How can a small protein grip a surface that mixes an exposed strand edge, greasy side chains and scattered charges? Backbone groups need hydrogen-bond partners, hydrocarbon needs cover, and polar groups need compensation for any water they lose. That is the problem posed by this PqqD family protein from unclassified Deltaproteobacteria.

Target sequence: MNGNPVQVEGLEINEVVDGFIIYDSKTDRVHVLNHTAAFILQLCNGKHSIEEILEITQKAYSLPSIPEAEIREHVDRLTKEGLIRYD

The starting design is a 93-residue, mostly helical minibinder with a short strand that pairs with the target's: EDLFERLFREYERAKDPEDKLAALFRIFEEFLKLKSPKLKRKYRGYEAYVAWRIEKLINNNPDLAEKYEDLEEEYEEDLEEVFRRLRVYEFRR

This is the structural model for those sequences.
Amino acid sequence: MNGNPVQVEGLEINEVVDGFIIYDSKTDRVHVLNHTAAFILQLCNGKHSIEEILEITQKAYSLPSIPEAEIREHVDRLTKEGLIRYD
Amino acid sequence: EDLFERLFREYERAKDPEDKLAALFRIFEEFLKLKSPKLKRKYRGYEAYVAWRIEKLINNNPDLAEKYEDLEEEYEEDLEEVFRRLRVYEFRR
């Protein structure tokens, strides 16, 4: 585990009523995130470990337990698609 | 006020799934009419977002899927192209 997740620079991010749109001109792909997924992406700013993101998300949404597998899966997908890197 | 701003406001204000779906198809049709490469580029993300919301409404509302079958078939190739470049991240919570 090499550092904290951080959003890749230069992404075109726009808020919509159902969440966020990210256009990546390098791949010509559009990524759409619901509000909770966007909240998690916003925490990927280099200041939080994955473990901290899990706890922050649980508290923010008053979840009965940490949905660790789902959050890690989403972060992994964002990383594989080039939207997140680890610092 | 530009056309897309008005159309998106209509979508956002609609409460009934059928009214939302109708508004989304109006927006998609107008995106398909754009000729300018610059405007097409500007709206690339929003076109995919609209396609995503159309799919969600149809999948969640079987009666609407039947009602809009002909319209969905008419735009099948256009929607498929958009879905190829779309990635969706929906946290269940």
């Amino acid at each position: 585990m090499n550092g904290n997740p951080v959003q890749v620079e230069g992404l075109e991010i726009n808020e919509v009523v159902d969440g966020f749109i990210i256009y990546d001109s390098k791949t010509d792909r559009v990524h759409v995130l619901n509000h909770t997924a966007a909240f998690i992406l916003q925490l990927c700013n280099g200041k939080h470990s994955i473990e901290e993101i899990l706890e922050i998300t649980q508290k923010a949404y008053s979840l009965p337990s940490i949905p660790e597998a789902e959050i890690r899966e989403h972060v992994d997908r964002l990383t594989k698609e080039g939207l997140i890197r680890y610092d | 006020e530009d056309l897309f701003e008005r159309l998106f406001r209509e979508y956002e204000r609609a409460k009934d799934p059928e009214d939302k779906l109708a508004a989304l198809f109006r927006i998609f049709e107008e995106f398909l009419k754009l000729k300018s490469p610059k405007l097409k580029r500007k709206y690339r993300g929003y076109e995919a977002y609209v396609a995503w919301r159309i799919e969600k409404l149809i999948n969640n509302n079987p009666d609407l899927a039947e009602k809009y079958e002909d319209l969905e078939e008419e735009y099948e190739e256009d929607l498929e192209e958009v879905f190829r470049r779309l990635r969706v991240y929906e946290f269940r919570r």

Every structure here is a computed model, and every outcome is a prediction drawn from such models. Each mutant is made from, and compared with, the current lead, initially the starting design.

## Y46V

What happens when Y46V puts a small, branched side chain in the binder's fourth helix? The mutation is predicted to weaken binding. Tyrosine rests against target N14, V16 and I21, whereas valine finds no lasting partner. The binder's first helix also loses contacts with target V17 and D18.

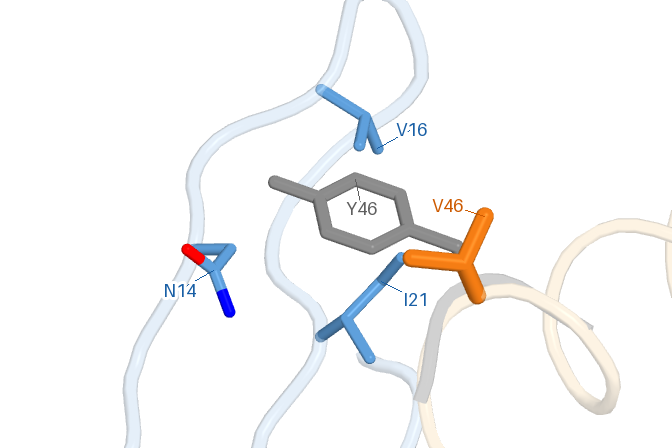
Y46V, with the old side chain in gray, the new in orange, and target N14, V16 and I21 in blue. Here and below, any dashes link polar atoms that lie close in one sampled model; a bond that most other predictions lack is treated as absent in the text.

## E90L

Does E90L, trading charge for hydrocarbon just after the binder's strand, help? This mutant comes out behind in the prediction. Leucine still touches target N34, but the backbone hydrogen bond to target H74 disappears, perhaps because the loop settles differently.

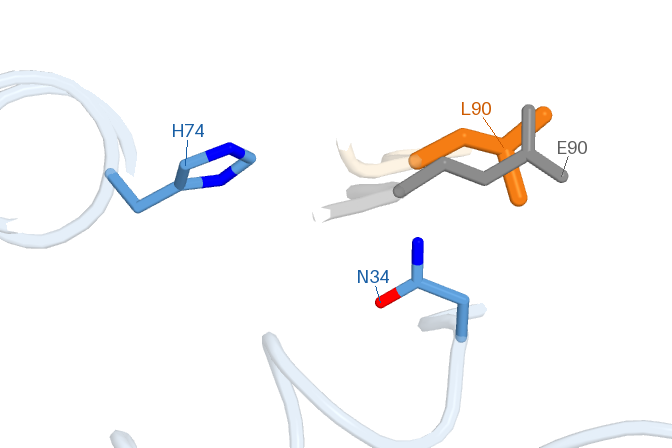
E90L with target N34 and H74.

## Y46M

Can a flexible chain replace the fourth helix's ring in Y46M? Predicted binding is about the same, and the current lead stays. Methionine lets go of target N14 but still covers V16 and I21, hydrophobic partners that suit it.

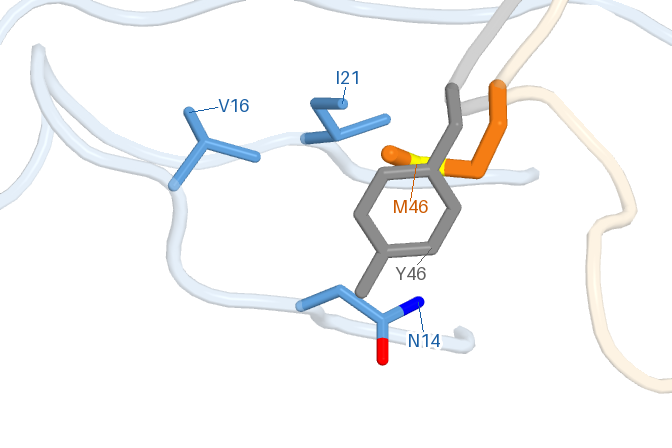
Y46M beside target N14, V16 and I21.

## G45N

What does G45N do in the loop before that helix? It is predicted to destabilize the complex greatly. Glycine only grazes target I21 and V30; asparagine presses against them and Y23, and hydrogen-bonds to N14. Added contacts cannot explain the setback, so the loop may need glycine's small size or backbone freedom.

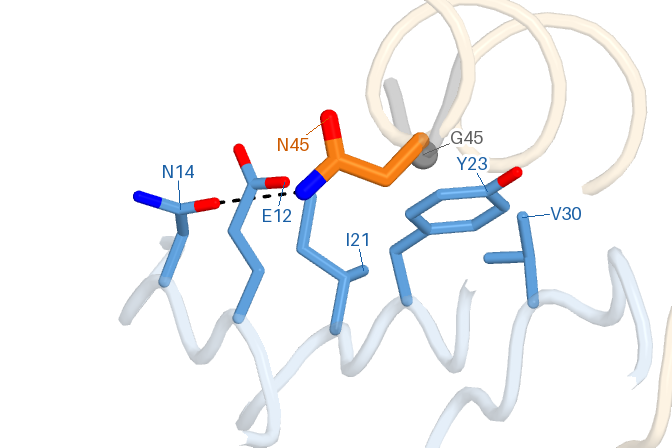
G45N among target E12, N14, I21, Y23 and V30.

## F91T

How does the binder's tail take to the smaller, polar threonine of F91T? The mutant is predicted to bind worse. Phenylalanine nestles among target T36, I40, P67, E70 and I71, while threonine only hydrogen-bonds to N34. Uncovering that patch is the likely cost.

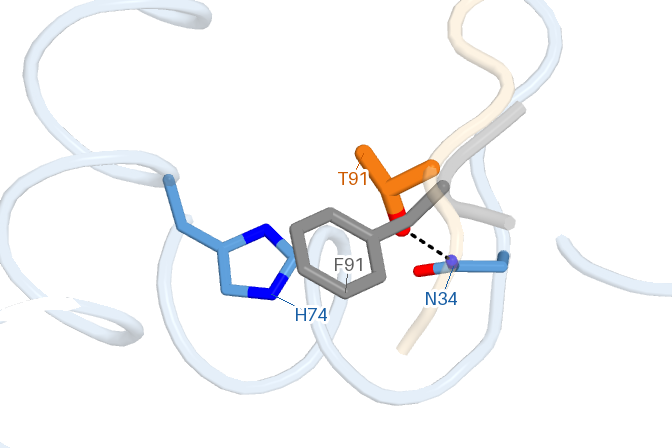
F91T with target N34 and H74, the old binder overlaid on the new pose.

## F91H

Would a polar ring, through F91H, serve in the tail? The prediction puts it far behind. Histidine keeps the backbone bond to target N34 but abandons phenylalanine's patch for target E73 and H74. Aromatic character alone seems insufficient.

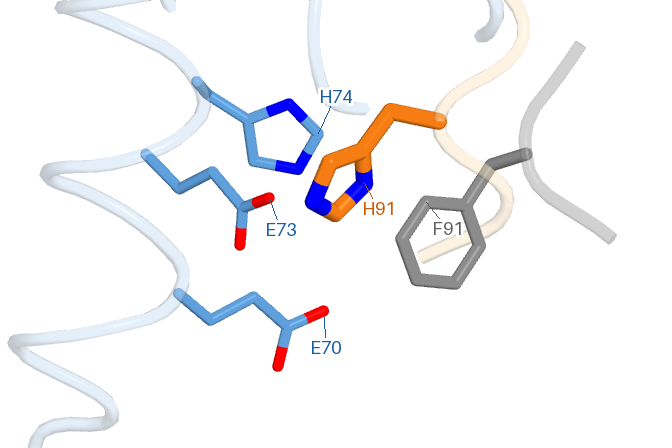
F91H with target E70, E73 and H74, the old binder overlaid on the new pose.

## F91N

And an amide at the same position, F91N? Binding is predicted to weaken. Asparagine also leaves the patch, turning to hydrogen-bond with target R77. A polar bond competing with water probably cannot repay the lost hydrophobic burial.

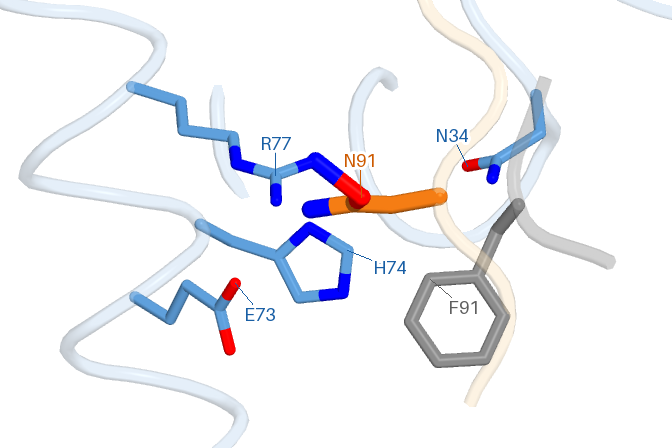
F91N with target N34, E73, H74 and R77, the old binder overlaid on the new pose.

## V88T

Does it matter that V88T swaps a methyl for a hydroxyl in the binder's strand? It is predicted to weaken binding sharply. The backbone bond to target R77 survives, but valine's contact with target V32 is gone. Since the shapes are so similar, polarity beside that greasy side chain is a plausible culprit.

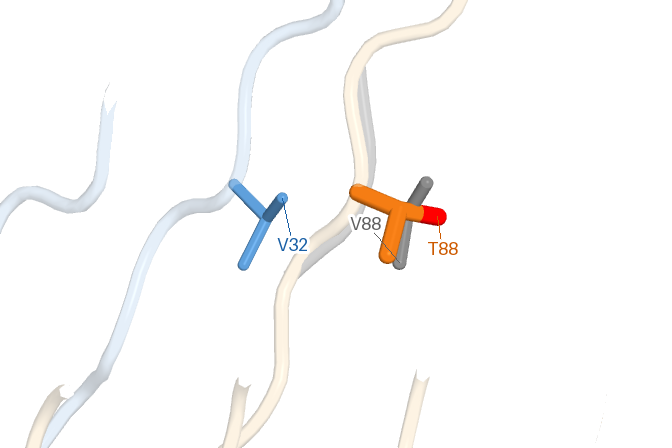
V88T next to target V32.

## Y46S

What if Y46S shrinks the fourth helix's tyrosine to serine? The mutant comes out roughly level in the prediction and is not kept. Serine gives up target N14 and V16 and merely brushes I21. Tyrosine's packing therefore looks dispensable, and its loss alone cannot explain valine's result.

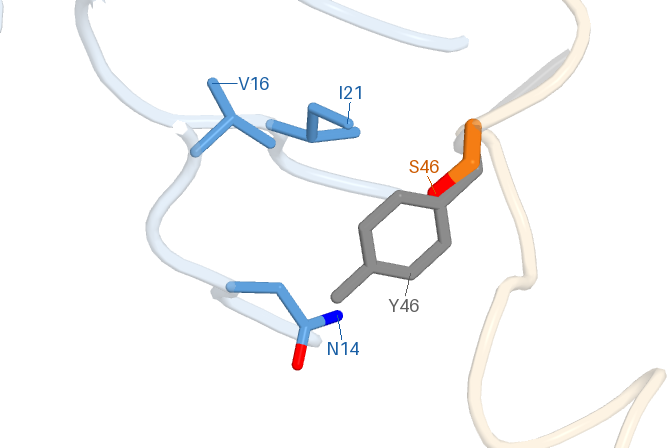
Y46S near target N14, V16 and I21.

## F91Y

What difference does one added hydroxyl make to the tail's ring in F91Y? The mutation is predicted to destabilize the complex by a wide margin. Tyrosine retains the backbone bond to target N34, but lies against target N34 and H74 instead of T36, I40, P67, E70 and I71. The patch may have no room, or no partner, for the hydroxyl.

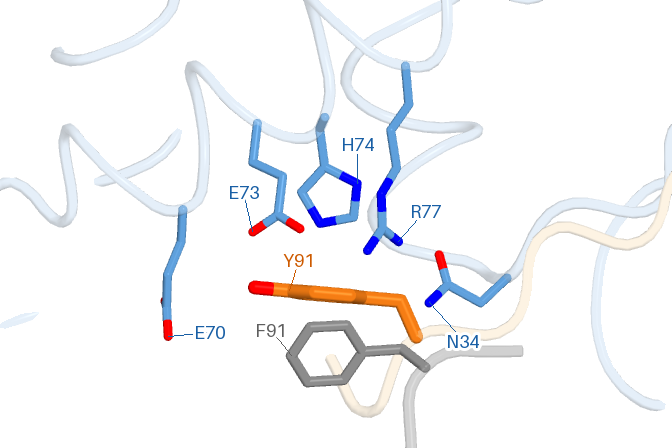
F91Y with target N34, E70, E73, H74 and R77, the old binder overlaid on the new pose.

## Y49W

Is a larger ring useful in the binder's fourth helix, as in Y49W? Predicted stability hardly changes, so tyrosine stays. Tryptophan no longer lies against target D18, but still hydrogen-bonds to it and covers target V16 and I21. Either ring appears able to do this job.

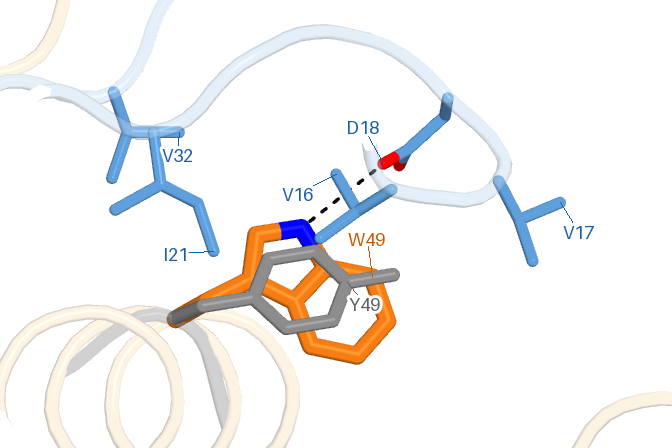
Y49W with target V16, V17, D18, I21 and V32.

## Y89S

What follows when Y89S removes a ring from the binder's strand? The mutation is predicted to destabilize the complex. Serine preserves backbone pairing with target V32 and N34 and still touches L33, but loses tyrosine's hydrogen bond to H31 and its packing against H31, R77 and L78. The ring's reach from target strand to target helix probably matters.

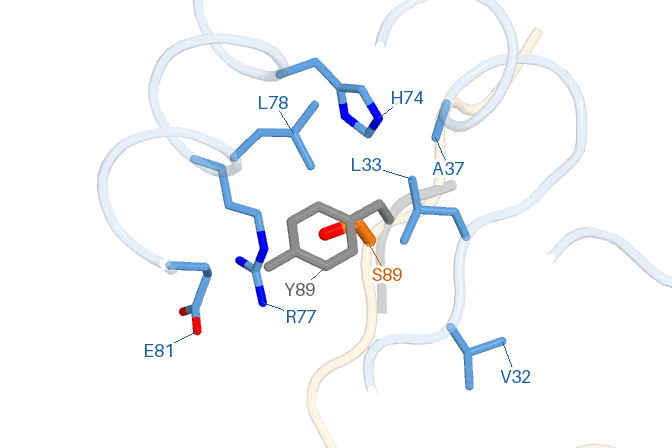
Y89S with target V32, L33, A37, H74, R77, L78 and E81.

## R92Y

How does R92Y, exchanging charge for a ring near the binder's end, fare? It is predicted to strengthen binding, and this mutant becomes the current lead. Arginine's backbone bond to target E70 gives way to tyrosine lying against target L63 and I66. Covering those hydrophobic side chains plausibly outweighs the lost bond.

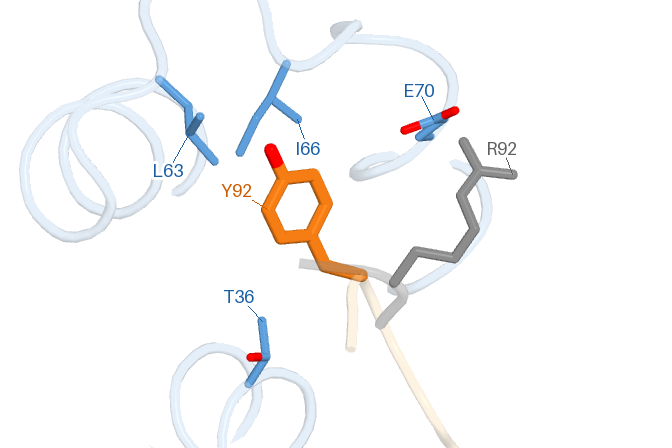
R92Y with target T36, L63, I66 and E70.

## E12Q

With R92Y carried forward, what comes of neutralizing a charge in the binder's first helix through E12Q? The mutant is predicted to bind far worse. Glutamate leans on target V17, and glutamine holds no stable contact. No salt bridge to the target is lost, so the contacts leave the size of the drop unexplained.

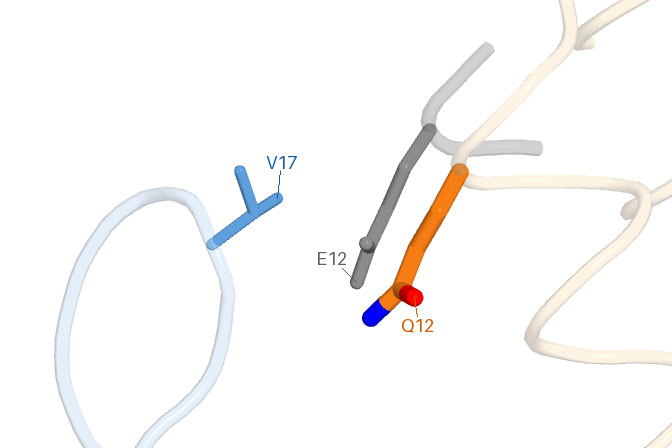
The binder's E12Q beside target V17.

## A48T

Does the fourth helix benefit from the extra bulk of A48T? It falls behind the current lead in the prediction. Alanine and threonine both meet target V30, and binder E90 even regains its bond to target H74. The contacts offer no explanation, though threonine's lower helix preference may contribute.

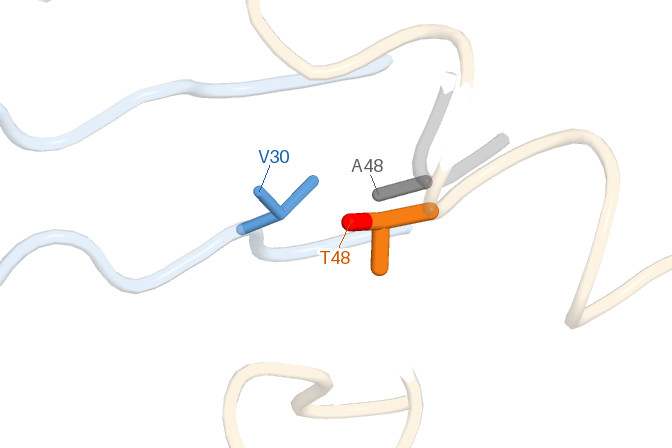
A48T against target V30.

## Y46K

What about a positive charge in that helix, from Y46K? It is predicted to destabilize the complex severely. Lysine keeps none of tyrosine's hold on target N14, V16 and I21, and binder Y49 stops packing against target D18. Given that serine is tolerated, charge near this largely hydrophobic surface is a likelier cause than lost packing.

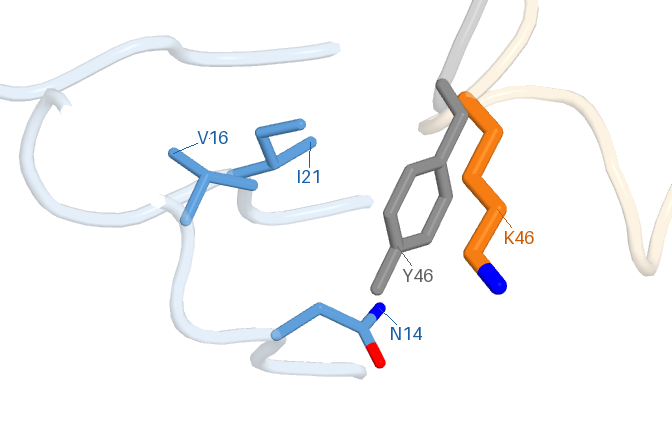
Y46K with target N14, V16 and I21.

## Y46H

Can another ring stand in there, through Y46H? The mutant is predicted to bind much worse. Histidine retains target N14 and I21 and loses V16. Serine keeps less and fares better, so these contacts do not account for the outcome.

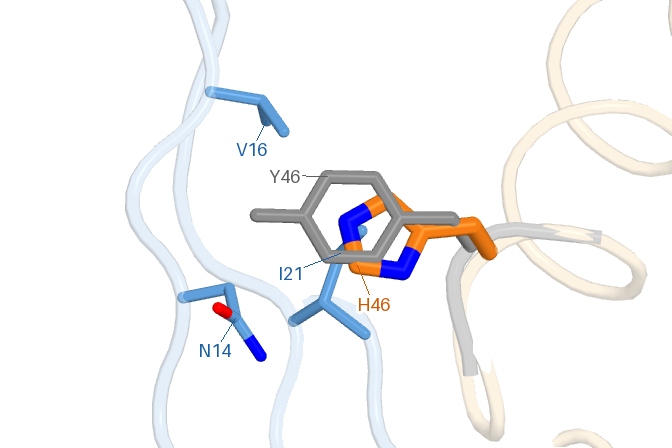
Y46H beside target N14, V16 and I21.

## F91L

What does the tail make of F91L, replacing its phenyl ring with branched hydrocarbon? This mutant comes out ahead in the prediction and becomes the current lead. In the R92Y background, phenylalanine contacts target T36, A37, I40, E70, I71 and H74. Leucine keeps all but I71, along with the backbone bond to N34. Unlike the polar replacements it stays on the patch, where it may fit more comfortably than a rigid ring.

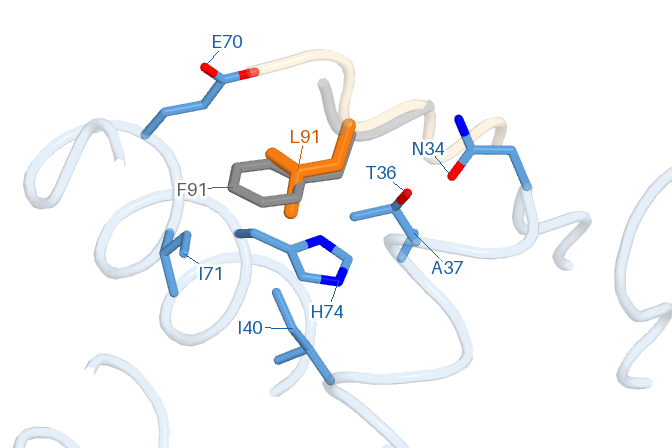
F91L among target N34, T36, A37, I40, E70, I71 and H74.

## Y46K revisited

Does Y46K behave differently once F91L is in place? Again it is predicted to weaken binding greatly. Lysine loses target N14, V16 and I21, while binder R44 loses its salt bridge to target E12 and binder Y11 its hydrogen bond to target D18. The repeat suggests a local mismatch that the tail cannot offset.

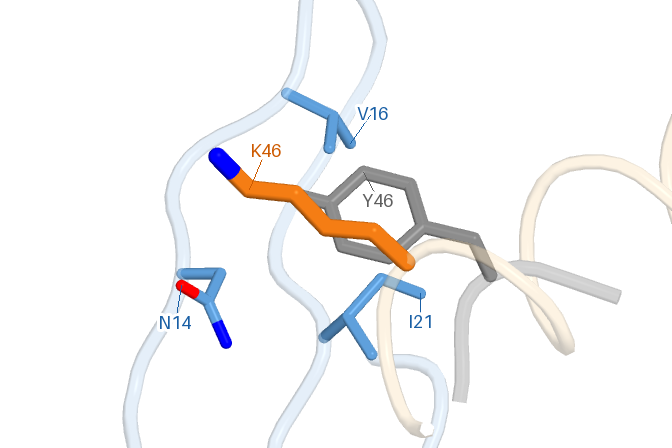
Y46K with target N14, V16 and I21.

## What the target wants

The best design overall carries R92Y and F91L and is predicted to bind far better than the start: EDLFERLFREYERAKDPEDKLAALFRIFEEFLKLKSPKLKRKYRGYEAYVAWRIEKLINNNPDLAEKYEDLEEEYEEDLEEVFRRLRVYELYR

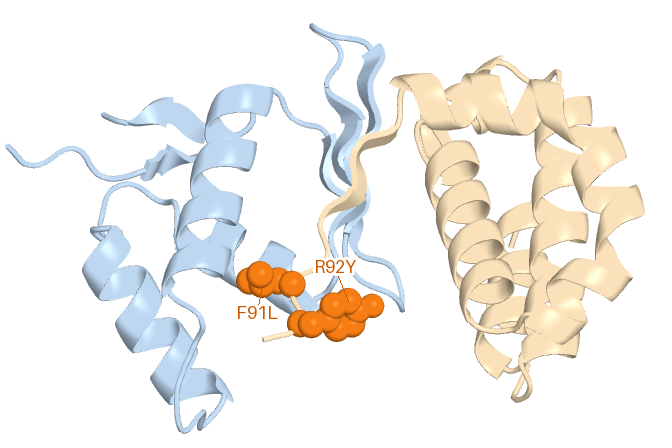
The final complex, with the target in pale blue, the binder in pale orange, and the F91L and R92Y side chains as orange spheres.

The predictions favor a binder whose residues 85 to 89 pair with the backbone of target V30, V32 and N34, supported by valine at 88 and a far-reaching tyrosine at 89. Binder position 91 does best with pure hydrocarbon, especially leucine, against target T36, A37 and I40. Tyrosine is preferred to arginine at 92, although its contacts do not persist in the final model, leaving the reason uncertain.

Along the binder's helices and adjoining loop, the predictions favor glutamate at 12, glycine at 45, alanine at 48, and a hydrogen-bonding aromatic at 49 facing target V16, D18 and I21. Binder position 46 accepts tyrosine, methionine or serine, with no simple rule of size. The models disfavor valine and especially lysine or histidine at 46, leucine at 90, and polar replacements at 88 or 91, even those that resemble the original in shape.